# Fitting a nanobody to a PaaI family thioesterase

How does a binder grip a surface that mixes aromatic rings, prolines, charged side chains and exposed backbone? Greasy patches need covering, while any polar group buried along the way needs a partner to replace water. That is the problem this site on a bacterial PaaI family thioesterase poses for a 115-residue nanobody.

The target: MPRMTIADIEALMDRHFPDWRNFSTLEGLTDRELTLRMPFKTQLLRTGGTISGPAMMALADTAAYFMTLALAGPVPGAATANLDIHFLARPRPGDIIATARMLRLGRRLAVSTVELRSDGSEDVVAHATVTYALPSRDAAH

The starting nanobody: QLQLVESGGGLVQAGGSMRLSCAASRNIASYVMGWHRQAPGKQRELVAKIFRGFTYYADSVKGRFTISRDNTKNTVYLQMNSLKVEDTAVYYCAADDLTDDEEYWGQGTQVTVSS

Every verdict on binding here comes from a computed assessment of a predicted structure, with nothing measured. Residues are numbered sequentially along each chain, not by an antibody scheme. Each design is built on and compared with the incumbent, the best so far.

1. Is the R52L variant worth pursuing for binding? Prediction: no, it binds worse. In CDR2, R52 forms a salt bridge with the target's D61, hydrogen-bonds to T80 and Y132, and lies against Y65 and Y132. Leucine cannot make those polar bonds, a likely cause, though the variant has no reliable pose to inspect.

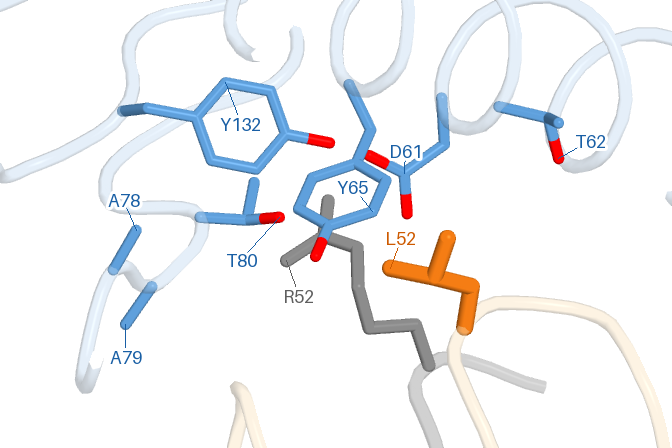
R52L near target D61, Y65, T80 and Y132, with the old side chain gray, the new one orange and target residues blue. Each close-up shows one of several predicted models, with close polar atoms joined by dashes; some don't hold up in repeat predictions, and the text doesn't count them.

2. Is S30W/L98Y a weaker or stronger partner for the target? Prediction: much weaker, it appears. S30 in CDR1 touches target G77, while L98 in CDR3 rests on target L12 and H16. Two large rings may not fit, but the modelled placement is uncertain and neither mutation can be blamed alone.

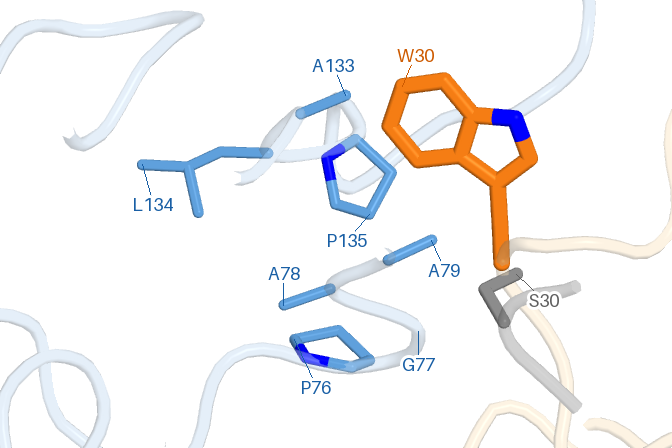
S30W beside target P76, G77 and A78.

3. What does F54Q do to the interaction? Prediction: nothing notable; it holds. F54 in CDR2 nestles among target M13, F17, W20 and T62. Glutamine keeps F17, reaches F23 and hydrogen-bonds to T62. Elsewhere, binder A29 meets target A79 and binder D101 pairs with target R15, perhaps offsetting the lost ring. The incumbent keeps F54.

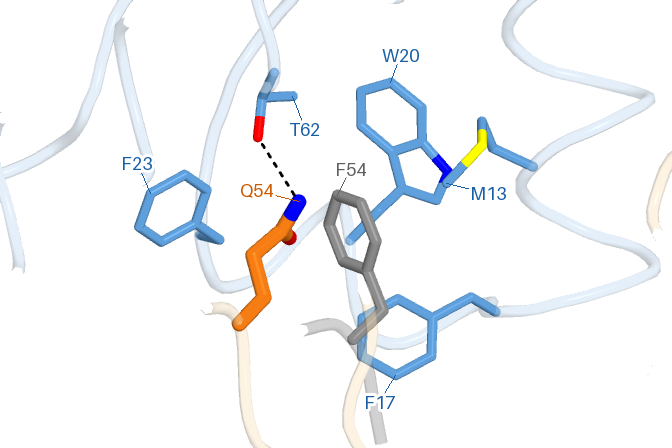
F54Q among target M13, F17, W20, F23 and T62.

4. Which way does S30T shift affinity? Prediction: downward; affinity likely drops. Serine sits against target G77, and threonine's extra methyl may crowd that loop. With no dependable model of the new complex, this remains a guess.

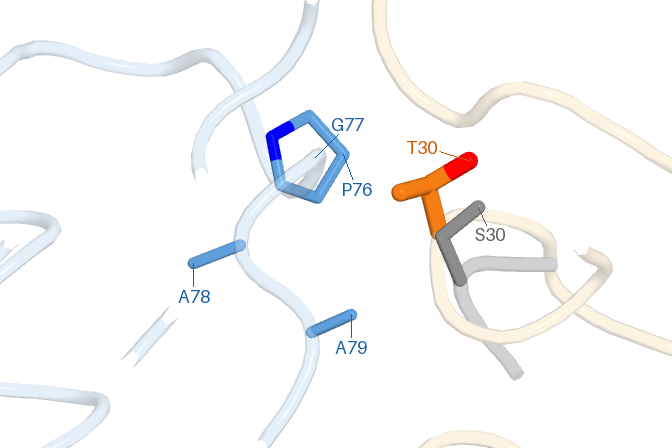
S30T beside target P76, G77, A78 and A79.

5. Is F51V/E102W an upgrade? Prediction: no, a large downgrade. F51 in CDR2 spans target F17 and Y65, while E102 in CDR3 has no consistent partner. Valine may be too short to reach both rings, but the variant's pose is unresolved and the tryptophan could also contribute.

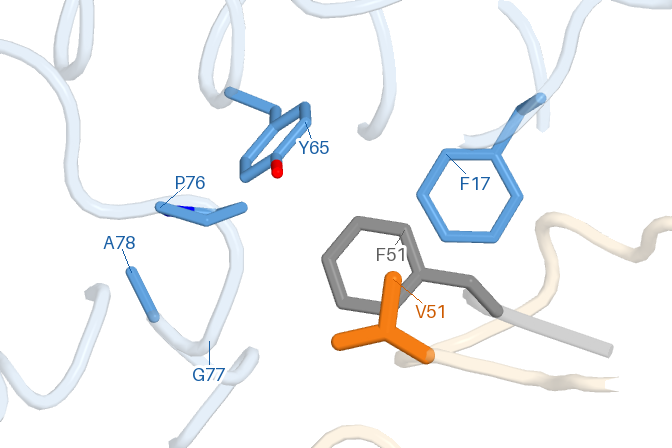
F51V near target F17 and Y65.

6. Is L98Q worth pursuing? Prediction: no, it binds worse. Leucine covers target L12 and H16, and its backbone hydrogen-bonds to H16. The new contacts cannot be trusted, but a polar amide is plausibly a poor substitute for that hydrophobic cover.

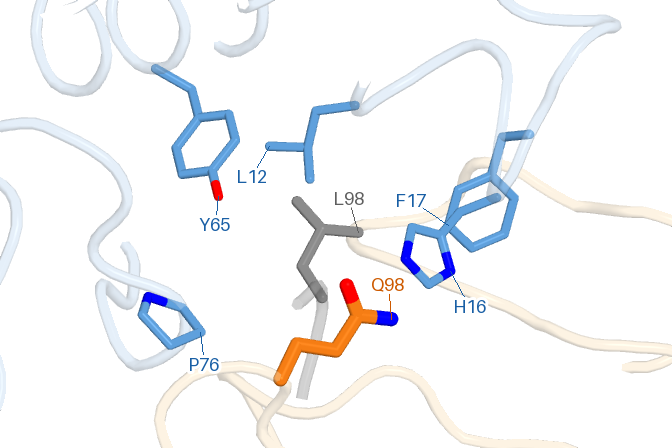
L98Q laid onto the earlier design's pose, near target L12, H16 and Y65.

7. Is the D96E variant a weaker or stronger partner? Prediction: stronger, it appears. D96 in CDR3 makes no lasting contact, whereas glutamate leans on target H16 and hydrogen-bonds to it. One extra methylene seems to bring the same charge within reach. D96E joins the incumbent.

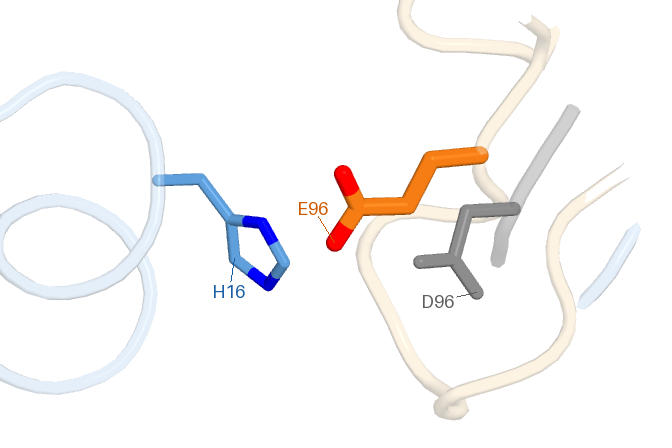
D96E beside target H16.

8. What does F51L/D97L do to the interaction? Prediction: it tightens it greatly. L51 retains the contacts with target F17 and Y65. In CDR3, D97 touches target P76 and bonds to the G77 backbone; L97 instead settles on P74, whose nonpolar ring should suit it. Binder K49 gains a hydrogen bond to target H16 and binder Y56 meets F17 and P18, while binder S30 stops resting on G77. The mutations share the credit, and both carry forward.

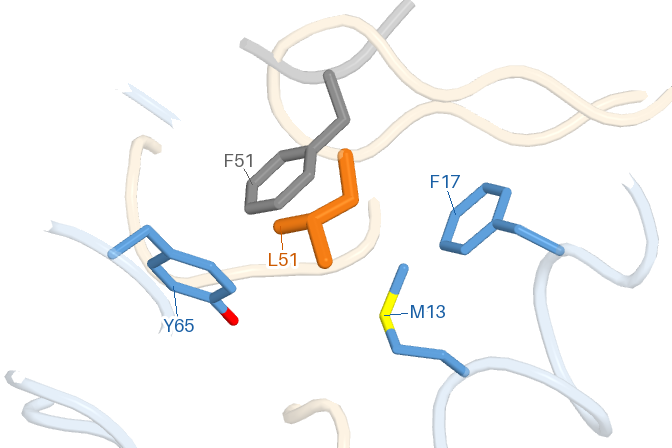
F51L among target M13, F17 and Y65.

9. In which direction does Y31I move affinity? Prediction: sharply downward. Y31 in CDR1 lies against target P76, the kind of ring-on-ring pairing prolines often favor, but isoleucine finds no stable partner. Binder F54, Y56 and E96 also lose packing against target F23, F17 and H16 respectively, suggesting a disturbance beyond one contact.

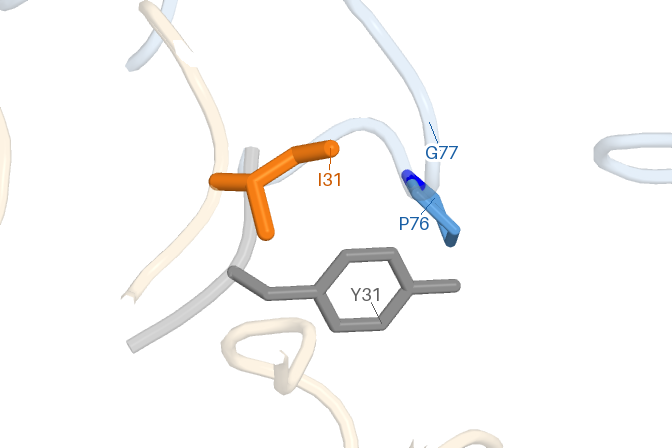
Y31I near target P76 and G77.

10. Is S30L/R52V an upgrade? Prediction: no, a steep downgrade. In the incumbent, S30 hydrogen-bonds to the backbone of target V75, and R52 pairs with target D61 while lying along Y65. Hydrocarbon side chains can supply neither polar link. That probably matters, though no convincing pose emerges and the two effects cannot be separated.

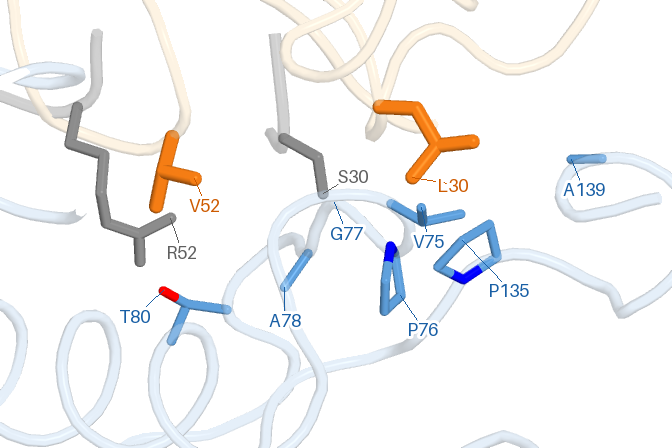
S30L/R52V with target V75, G77, A78 and T80.

11. Is K49N/L98Q worth pursuing? Prediction: no, it binds far worse. In CDR2, N49 keeps lysine's contacts with target F17 and the H16 backbone but loses its other holds on H16. Q98 keeps target L12 and bonds to Y65, yet abandons M13 and H16. Despite gains elsewhere, including a salt bridge from binder E96 to target R15, the pair seems to loosen the grip around H16.

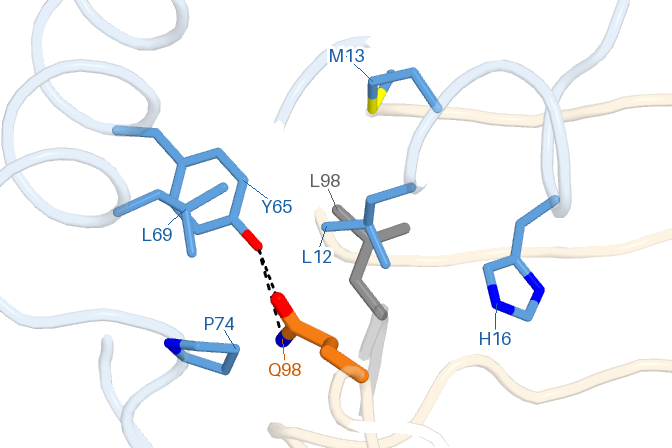
L98Q among target L12, M13, H16 and Y65.

12. Does S30T make the present incumbent a weaker or stronger partner? Prediction: weaker, it appears. Threonine touches target G77 and A78 but gives up serine's hydrogen bond to the V75 backbone. The pose shifts: binder R52 gains contacts, while L51, F54 and Y56 lose packing against the target's aromatic rings. The branched side chain may be pushing the nanobody out of register.

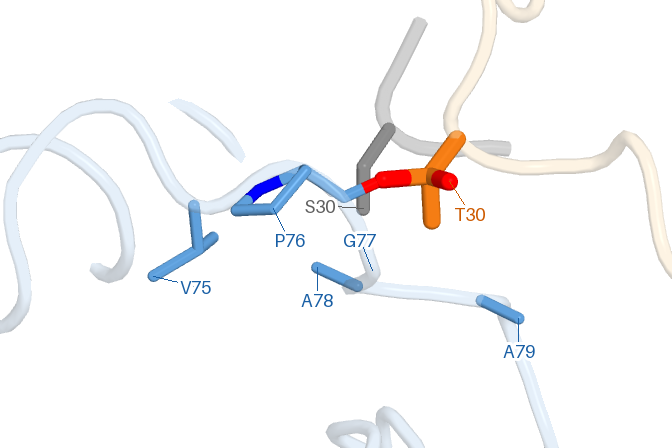
S30T beside target V75, G77 and A78.

13. What does G53I do to the interaction? Prediction: it tightens it. G53 in CDR2 has no side chain and no regular contact, whereas isoleucine reaches target F23 and A58. Covering this hydrophobic patch apparently outweighs binder E96's lost packing on target H16. G53I is kept.

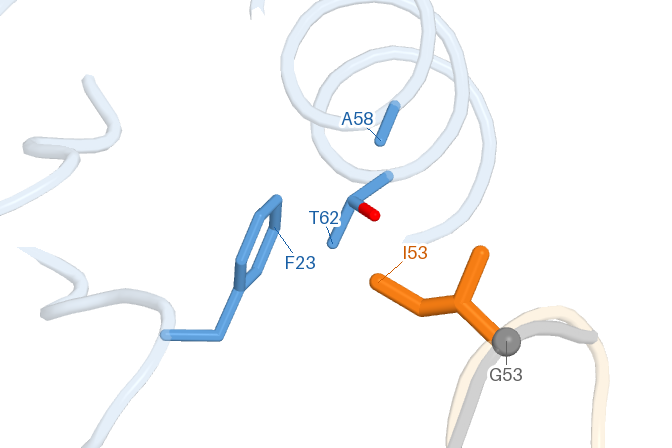
G53I near target F23, A58 and T62.

14. Which way does A29E shift affinity? Prediction: upward; affinity likely rises. A29 in CDR1 has no steady partner, but glutamate lies along target A79 and T80 and hydrogen-bonds to both the backbone and side chain of T80. Satisfying that strand's polar groups seems to repay the contacts lost from binder N27 to target A79 and binder Y31 to target P76. A29E carries forward.

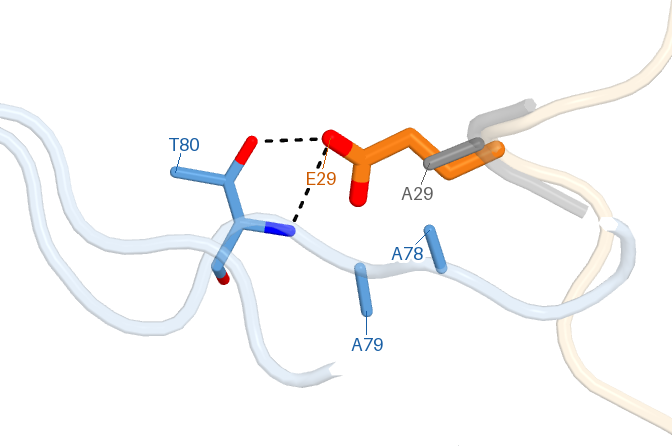
A29E beside target A78, A79 and T80.

15. Is T99W an upgrade? Prediction: no, a downgrade. T99 in CDR3 touches target P74, and tryptophan spreads further onto L69, V75 and P76. Yet the binder loses S30's bond to target V75, L51's packing on Y65 and D100's salt bridge with R15. The bulky ring may gain local contact at the expense of the wider fit.

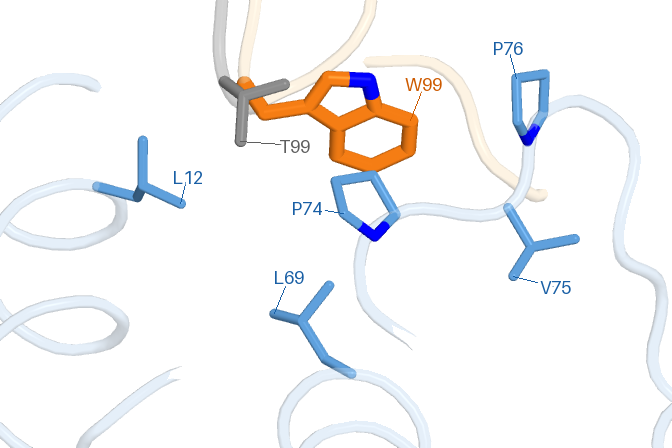
T99W among target L69, P74, V75 and P76.

16. Is L51I/L98M worth pursuing? Prediction: no, it binds far worse. I51 holds target F17 but not Y65. M98 covers the same residues as leucine, but without the backbone hydrogen bond to target H16. Binder D100 also loses its bond to H16, and binder F54 leaves target F66. Both swaps stay hydrophobic, so shape probably matters at one or both positions.

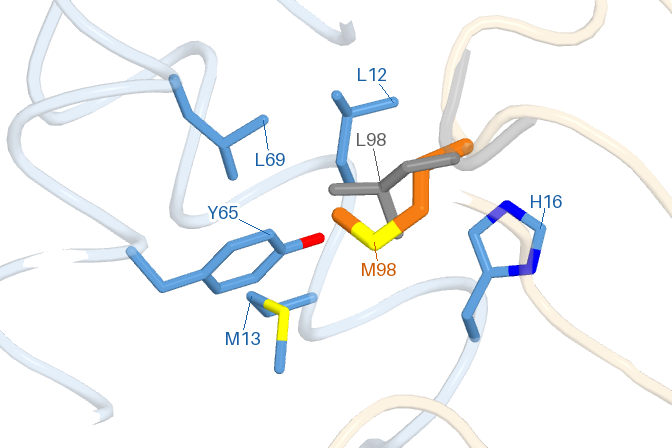
L98M near target L12, M13 and H16.

The best design overall is design 14, which carries A29E/F51L/G53I/D96E/D97L. It is predicted to bind far better than the start, with a confidently modelled interface.

Its sequence: QLQLVESGGGLVQAGGSMRLSCAASRNIESYVMGWHRQAPGKQRELVAKILRIFTYYADSVKGRFTISRDNTKNTVYLQMNSLKVEDTAVYYCAAELLTDDEEYWGQGTQVTVSS

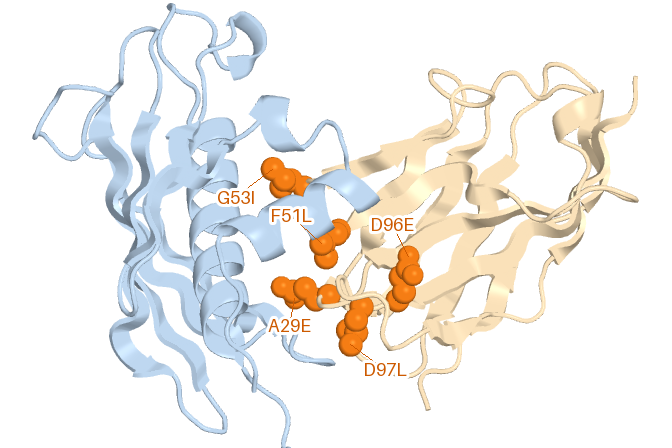
The final complex, with the target pale blue, the binder pale orange and side chains that differ from the start as orange spheres.

What does this target want? The predictions favor a hydrophobic core in CDR2: binder L51 against target F17 and Y65, I53 against F23 and A58, and F54 among M13 and the neighboring rings, although glutamine at 54 does about as well in the starting design. In CDR3, they favor L97 on the target's prolines and L98 on its L12, M13 and H16.

Around that core, they favor polar side chains of the right reach: binder R52 for target D61, E29 for T80, and a small S30 for the V75 and G77 backbone. Binder K49, E96 and D100 surround target H16, with D100 also pairing with R15.

They argue against enlarging binder S30, making R52 hydrophobic, replacing L98, or putting isoleucine at 31 or tryptophan at 99. In these models, a longer side chain pays off most clearly where the old one has no steady partner.